The target was a 3CxxC-type domain-containing protein from leotiomyceta, or possibly one domain of it, with this sequence: MPRRRRRLEEGPLWSMYPDLHDEVADKLDEVQLDYTFNPNDDDHSKLKAYDTNIMGRFACNNQNCSTKGWSSMKIAITIREYSRDRYNARVYHQRCKRCKKVGEPTLNEESYVDRVVYRIKKWNGVEMERPIWGGGASKGPHESALCEGCKNGHCREGFNDTAWA

Its binding site combined strands, a helical face rich in basic residues, and loops bearing hydrophobic side chains. The starting design was an 82-residue minibinder: NEFDDVYPGEVGLPQLRAYQRRLRFYLRADYVSAADKRAIRELLRRAEAVRTYRQMFEVSAYISYYLENLEEDLEEQRRRAQ

Structure prediction before any mutation:
């Protein structure tokens, strides 16, 4: 295949993440909601839609660009509801500031799951307190041990030292 | 390095300061619940504790999402009162 053609082609302008559905479904089950993921990117027959943002990073995979990537707290998503308790979410890609080619995303999956779950609960009239991230239940032992070992229980960070450098 | 720039206009000290001002505005509002005021005080505490770019990014994202949800509900309450 011609290499120029591959270098001129852009990646997709948005993506969907069906592999995150199991986590969404688990959280919705806690409030007796039983939703399934709609793999069809159908913008025509949706019943509801909500635009919001999630966190993540993008990689600039253009080998002719010196930019490696960027972080964003404003990755746009559109959460859509369909009949028979189906949903999906488009995650829109962002373009590199320098070369303008479409970046490749790596999502903060917790933010995706939390925003999708929150919106579906709200559409169903579930009463909720607004979440403050970092104040939820502790992570499982494998993640909590890593985070706590570095940050909290025993890191103590020494006593603030001179700042990181 | 992994610390590339954030996407233009999203995060920086001015943006965090703007979020803090919005939170302080709601903290003084009579129509904001006690539960929300507790949450706002916690978010302000986290903003005061920011020391690194990663912390600034994460705290700004938390505040932005919290404000989005609070403001949606307050606007809905206002429309129903009309």
């Amino acid at each position: 295949m011609p290499r120029r053609r591959r270098r001129l082609e852009e990646g997709p302008l948005w993506s969907m993440y069906p592999d995150l559905h199991d986590e969404v479904a688990d959280k919705l089950d806690e409030v007796q909601l039983d939703y399934t993921f709609n793999p069809n990117d159908d913008d025509h027959s949706k019943l509801k839609a909500y635009d919001t943002n999630i966190m993540g990073r993008f990689a600039c995979n253009n080998q002719n660009c010196s930019t490696k990537g960027w972080s964003s707290m404003k990755i746009a998503i559109t959460i859509r509801e369909y009949s028979r308790d189906r949903y999906n979410a488009r995650v829109y890609h962002q373009r590199c500031k320098r070369c303008k080619k479409v970046g490749e995303p790596t999502l903060n999956e917790e933010s995706y799951v939390d925003r999708v779950v929150y919106r579906i609960k709200k559409w169903n009239g579930v009463e909720m307190e607004r979440p403050i991230w970092g104040g939820g239940a502790s992570k499982g032992p494998h993640e909590s041990a890593l985070c706590e070992g570095c940050k909290n229980g025993h890191c103590r960070e020494g006593f603030n030292d001179t700042a990181w450098a | 390095n992994e610390f590339d720039d954030v996407y233009p206009g999203e995060v920086g000290l001015p943006q965090l300061r703007a979020y803090q001002r919005r939170l302080r505005f709601y903290l003084r509002a009579d129509y904001v619940s006690a539960a929300d005021k507790r949450a706002i005080r916690e978010l302000l505490r986290r903003a005061e504790a920011v020391r690194t770019y990663r912390q600034m990014f994460e705290v700004s994202a938390y505040i932005s999402y919290y404000l989005e949800n609070l403001e949606e509900d307050l606007e809905e309450q206002r429309r129903r009162a009309q």

All structures and outcomes described here were computed, with prediction standing in for an assay.

The binder's third helix supplied most of the starting interface. Its Phe57 and Ala61 lay against target Met55 and Met73, while its Glu72 and Asp73 formed salt bridges with target Arg119, Lys122 and Arg130. The second helix met target Ile132 and Trp133, and the N-terminal loop ran alongside target Ser71.

The first mutant, p.Glu2Asp, shortened an acidic residue in that loop which had no lasting contact with the target. With this substitution, binding was predicted to strengthen, and the mutant became the best design so far. Asp2 only grazed target Arg57, but the binder shifted, bringing its Phe3 and Val6 against target Ser71. The benefit may therefore have been indirect.

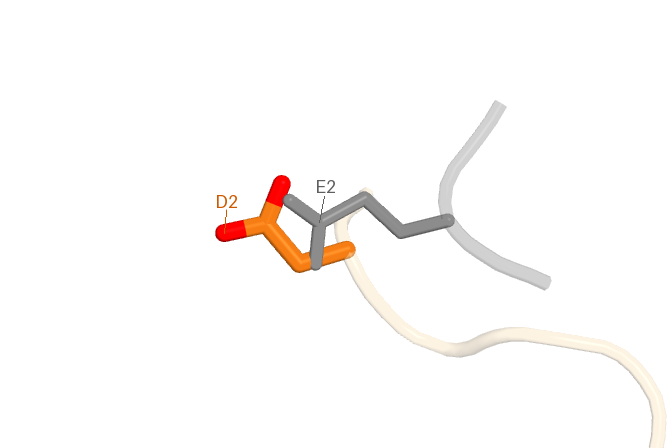
The p.Glu2Asp site, with the old binder overlaid on the new pose, the old side chain gray and the new one orange; target residues, blue in close-ups, were too distant to draw. Throughout, dashed lines are the polar contacts of just the one model drawn; only those that persist from model to model count as bonds in the text.

In the second helix, p.Ala49Arg placed a long cationic side chain where alanine had no consistent target partner. The model suggested lower affinity than for the best design so far, and alanine was retained. Arg49 found no partner either. The binder moved and lost loop contacts with target Arg57 and Ser71, but nothing at position 49 itself explained the result.

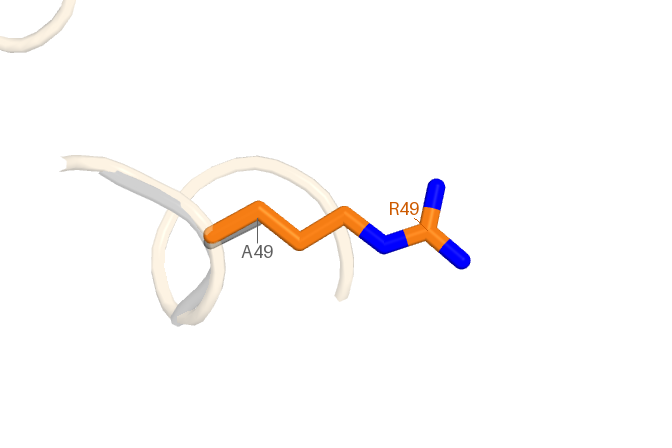
The p.Ala49Arg site in overlay, with no target residue near enough to draw.

The substitution p.Ala35Arg changed another second-helix alanine that made no regular contact with the target. In the model, this appeared to leave the design worse at binding, and it was set aside. Arg35 lay against target Glu129, and the binder's N-terminal loop rearranged its contacts. No salt bridge to Glu129 appeared, so the nearby opposite charge probably offered little.

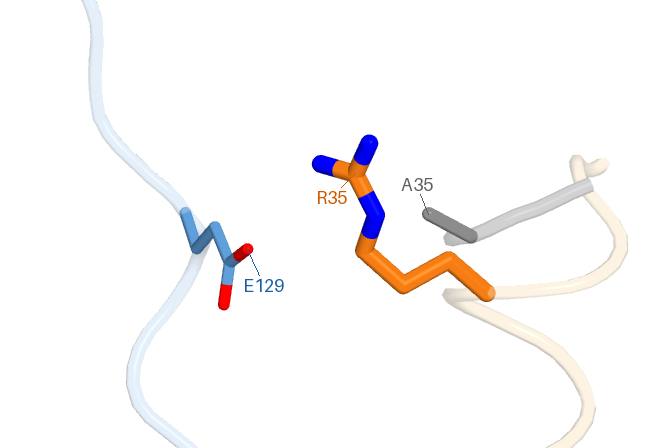
The p.Ala35Arg site with target Glu129.

The double mutant p.Gly12Glu/p.Asn69Asp altered a loop glycine with no stable target contact and a third-helix asparagine resting against target Tyr118 and Arg130. With both in place, the binder was predicted to outperform the best design so far, and both were carried forward. Glu12 stayed unengaged. Asp69 preserved the packing and added a salt bridge to target Arg115 and a hydrogen bond to target Trp133. A carboxylate plausibly suited these basic surroundings, although this mutant could not separate the two substitutions. The loop contacts lost with p.Ala49Arg disappeared here too, suggesting that they were dispensable.

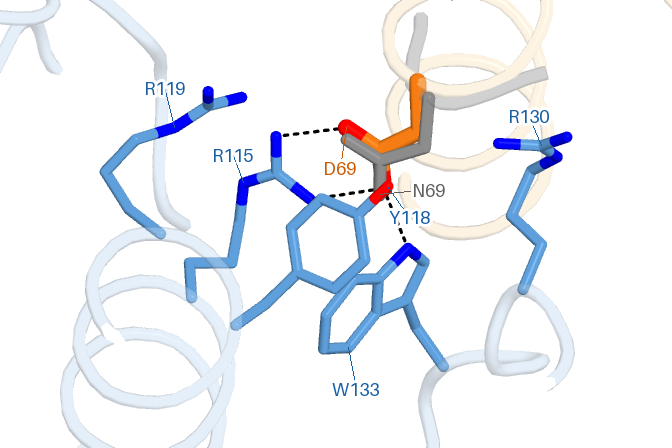
The p.Asn69Asp site with target Arg115, Tyr118, Arg119, Arg130 and Trp133.

On this new background p.Ala49Arg was tried again, with Ala49 now just brushing target Pro141. It neither helped nor hurt computed binding and was not kept. Arg49 again had no settled partner, so its differing effects probably depended on the surrounding sequence and pose.

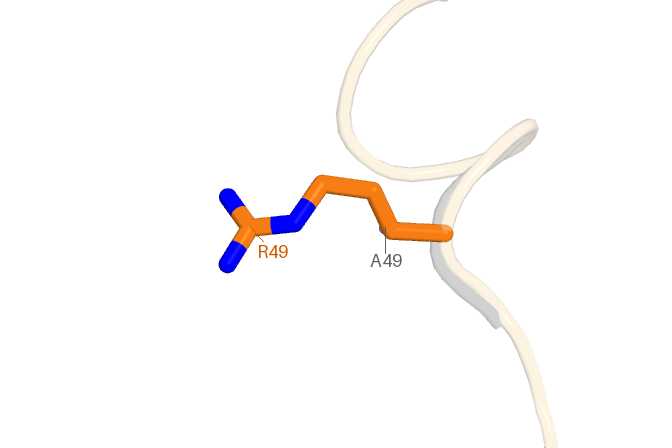
The repeated p.Ala49Arg substitution in overlay, with no target residue in drawing range.

The mutant p.Asp5Asn removed a charge from a binder loop residue that no longer held on to the target. It was expected to bind about as tightly as the best design so far, and Asp5 stayed. Asn5 made only glancing contact with target His154, which suggested that the charge at this position mattered little.

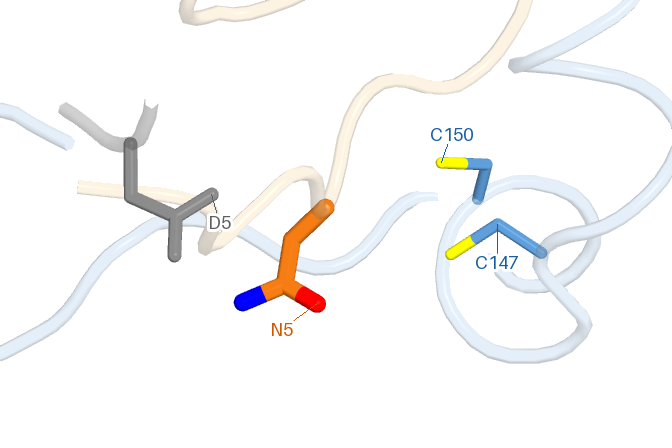
The p.Asp5Asn site in overlay, with target Cys147 and Cys150.

At the binder's N terminus, p.Asn1Tyr replaced an unengaged asparagine with an aromatic residue. Binding was predicted to persist unchanged, and the substitution was dropped. Tyr1 did settle against target Arg57, Leu107 and Asn108, but packing by a presumably mobile chain end may have repaid no more than the cost of ordering it.

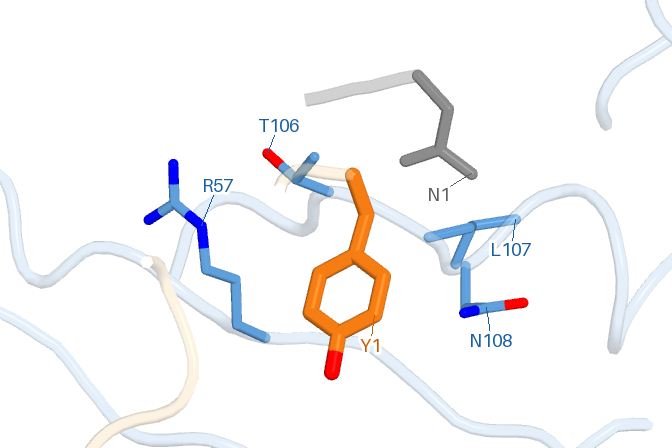
The p.Asn1Tyr site in overlay, with target Arg57, Thr106, Leu107 and Asn108.

In the second helix, p.Leu43Trp enlarged a side chain that rested on target Ile132. The model left affinity about where it had been, so leucine remained. Trp43 reached both Ile132 and Trp133 of the target, while binder Tyr66 lost its packing with target Pro131 and Ile132. The larger side chain seemed to trade one set of contacts for another.

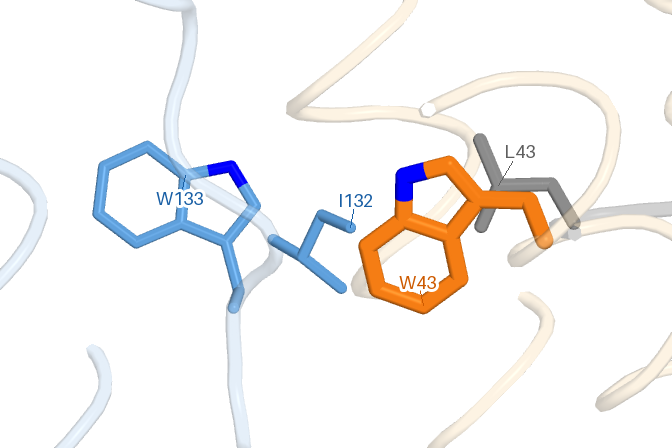
The p.Leu43Trp site with target Ile132 and Trp133.

The substitution p.Asp69Gln put a longer, neutral amide in place of the third-helix carboxylate that paired with target Arg115 and hydrogen-bonded to Trp133. The modelled binder appeared far worse at binding, and the change was rejected. Gln69 still lay against target Tyr118 and Arg130 and gained a hydrogen bond to Arg119, but it made neither of the aspartate's polar links. Lost charge, added length or both could have been responsible.

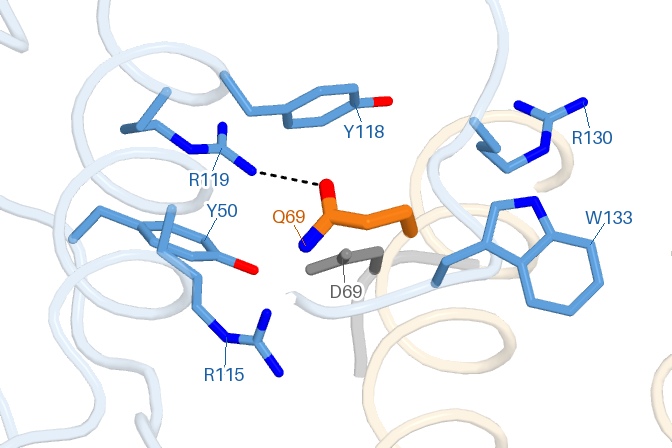
The p.Asp69Gln site with target Arg115, Tyr118, Arg119, Arg130 and Trp133.

The pair p.Val6Ser/p.Gln55Trp changed a loop residue and a third-helix residue, neither in sustained contact with the target. With these in place, the binder fell short of the best design so far in predicted binding, and neither was kept. Ser6 skimmed target Ser71, and Trp55 lay across target Lys139, Gly140 and Pro141. These added contacts did not explain the decline, which could not be assigned to either substitution.

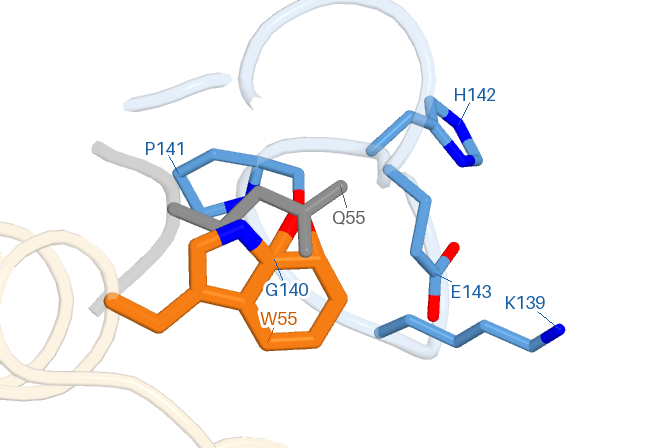
The p.Gln55Trp site with the target segment from Lys139 to Glu143.

In the third helix, p.Tyr62Glu exchanged a ring packed against target Met55, Trp133 and Gly134 for a carboxylate. This hurt computed binding severely, and tyrosine was retained. Glu62 touched target Ile132 and Gly134 but not Met55 or Trp133, and binder Ala61 also parted from Met55. A charged group was probably a poor replacement for an aromatic face between nonpolar side chains.

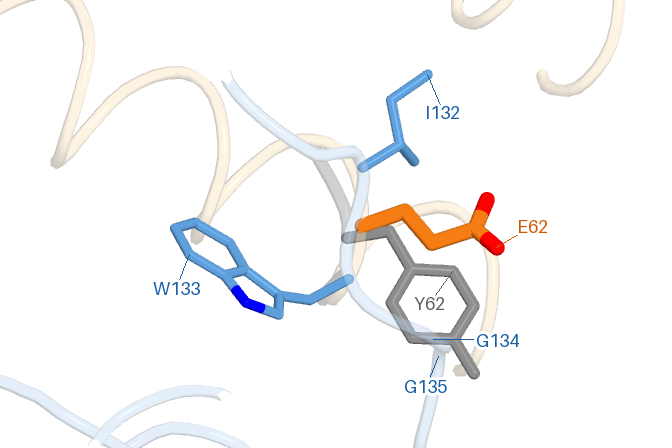
The p.Tyr62Glu site in overlay, with target Ile132, Trp133, Gly134 and Gly135.

Further along that helix, p.Glu68Tyr replaced a glutamate that hydrogen-bonded to target Tyr50 and Thr52 and formed a salt bridge with Arg115. The mutant was expected to bind far less tightly than the best design so far and was discarded. Tyr68 lay along target Tyr50, Asp51 and Thr52 and bonded to the Asp51 backbone. However, the glutamate's polar links were gone, as was the bridge from binder Glu72 to target Arg119. Extra packing apparently could not replace this charged network.

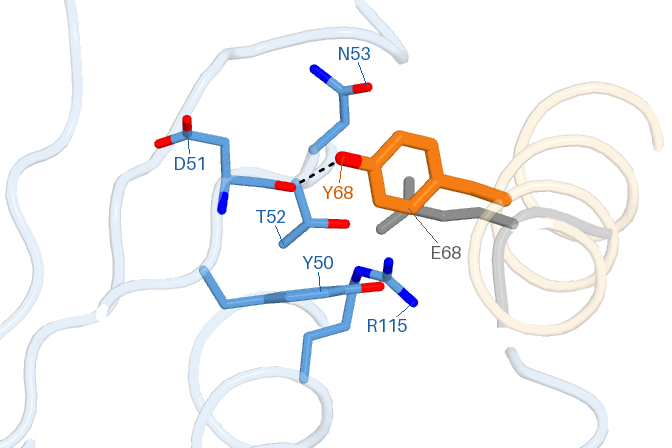
The p.Glu68Tyr site with target Tyr50, Asp51, Thr52, Asn53 and Arg115.

The mutant p.Asp69Asn restored the starting residue in place of the aspartate linked to target Arg115 and Trp133, while leaving binder Glu12 intact. Binding was predicted to weaken greatly, so Asp69 stayed. Asn69 kept the packing with target Tyr118 and Arg130 but lacked the salt bridge and hydrogen bond. Because asparagine is nearly the same size as aspartate, and glutamine had also fared badly, charge was the likely requirement. The reversion also pointed to Asp69 as the source of the earlier double mutant's gain.

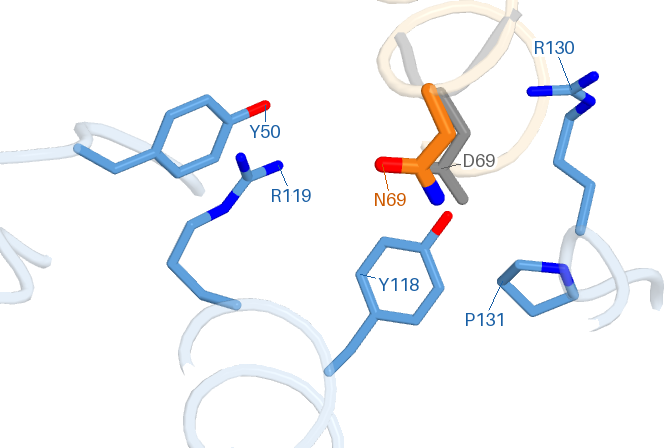
The p.Asp69Asn site in overlay, with target Tyr50, Tyr118, Arg119, Arg130 and Pro131.

With p.Tyr62Arg, a positive side chain replaced the binder ring that lay against target Met55, Trp133 and Gly134. The model suggested much lower affinity, and the substitution was not adopted. Arg62 leaned on target Trp133 and hydrogen-bonded to its backbone, but no longer met Met55 or Gly134. Since residues of either charge had lost Met55 and fared poorly, this position probably depended on broad, uncharged packing.

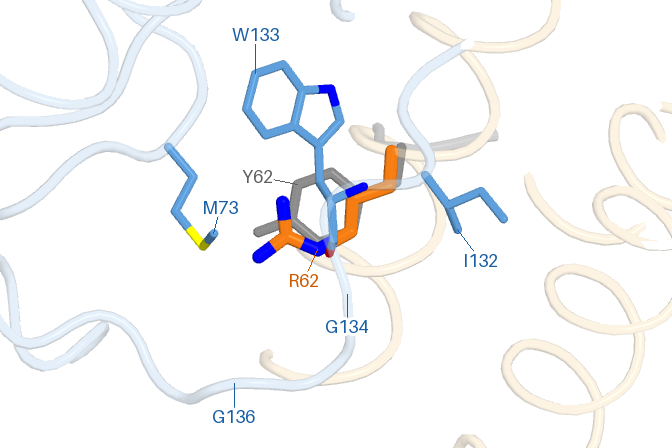
The p.Tyr62Arg site in overlay, with target Met73, Ile132, Trp133, Gly134 and Gly136.

The substitution p.Tyr65Trp enlarged a central aromatic residue of the third helix. The tyrosine had contacted target Asn53, Ile54, Met55, Arg115 and Trp133, with hydrogen bonds to the backbones of Ile54, Met55 and Met73. In the model, the mutant appeared better at binding, and it became the best design so far. Trp65 hydrogen-bonded to the target backbone at Asn53 and nestled among Met55, Ser111, Arg115 and Trp133, while binder Tyr7 gained contact with target Arg57. The broader indole may have filled this space better while still supplying a hydrogen-bond donor.

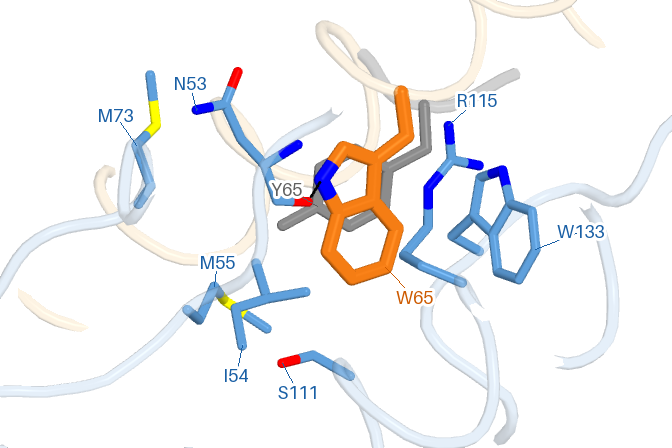
The p.Tyr65Trp site with target Asn53, Ile54, Met55, Met73, Ser111, Arg115 and Trp133.

The pair p.Arg46Lys/p.Phe57Trp changed a second-helix arginine bonded to the backbone of target Trp133 and a third-helix phenylalanine seated on target Met55, Ser71, Ser72 and Met73. With both in place, the binder was predicted to underperform the best design so far, and neither was retained. Lys46 had no dependable contact, and Trp57 kept the phenylalanine's partners except Met55, which binder Tyr62 also lost. The missing hydrogen bond or the disturbed methionine packing could have mattered, but their effects were not separated.

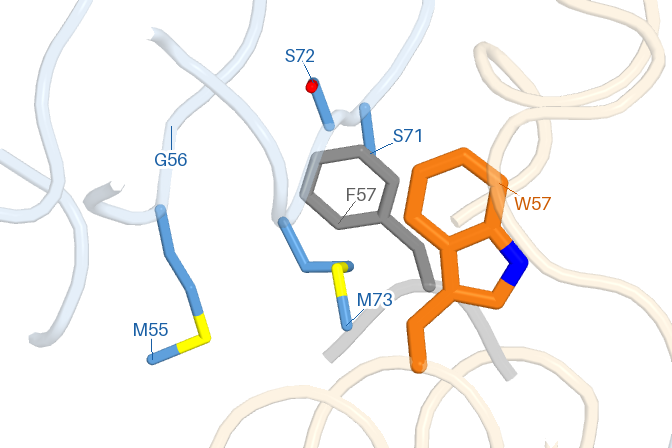
The p.Phe57Trp site with target Met55, Gly56, Ser71, Ser72 and Met73.

The best design overall carried p.Glu2Asp/p.Gly12Glu/p.Tyr65Trp/p.Asn69Asp. It was predicted to bind far better than the starting design, with a confidently modelled interface, and had this sequence: NDFDDVYPGEVELPQLRAYQRRLRFYLRADYVSAADKRAIRELLRRAEAVRTYRQMFEVSAYISWYLEDLEEDLEEQRRRAQ

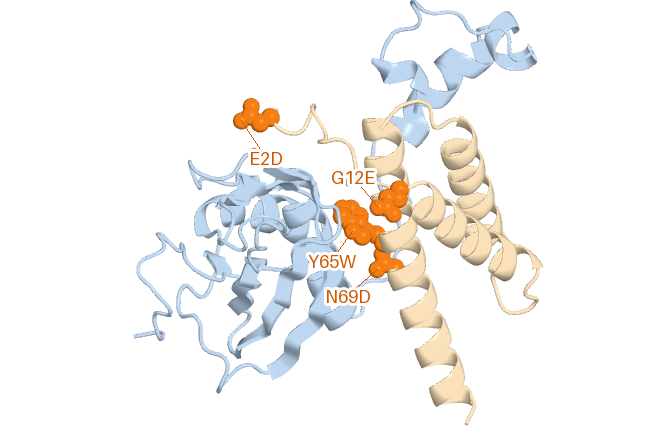
The whole final complex, with the target pale blue, the binder pale orange and the side chains that differed from the start as orange spheres.

The predictions favored a binder whose third helix presented two kinds of surface. One was aromatic and largely nonpolar: binder Phe57, Ala61, Tyr62 and Trp65 together covered target Met55, Met73 and Trp133. Position 62 preferred tyrosine to a residue of either charge, and position 65 preferred tryptophan to tyrosine. The other was acidic: binder Glu68 and Asp69 converged on target Arg115, each with additional hydrogen bonds. Binder Glu72 and Asp73 extended the charge pairing to target Arg119, Lys122 and Arg130, although neither was varied. From the second helix, Leu43 and Arg46 supported the interface at target Ile132 and Trp133, with tryptophan tolerated at position 43.

The changes to avoid, by these predictions, were removing the carboxylate at binder position 68 or 69 and placing a charge at 62. Large side chains added at the margins, at positions 1, 35, 49 or 55, produced no improved mutant even when they made new contacts. What the modelled target favored most was close aromatic packing around its Met55 and Trp133, beside carboxylates placed to meet its Arg115.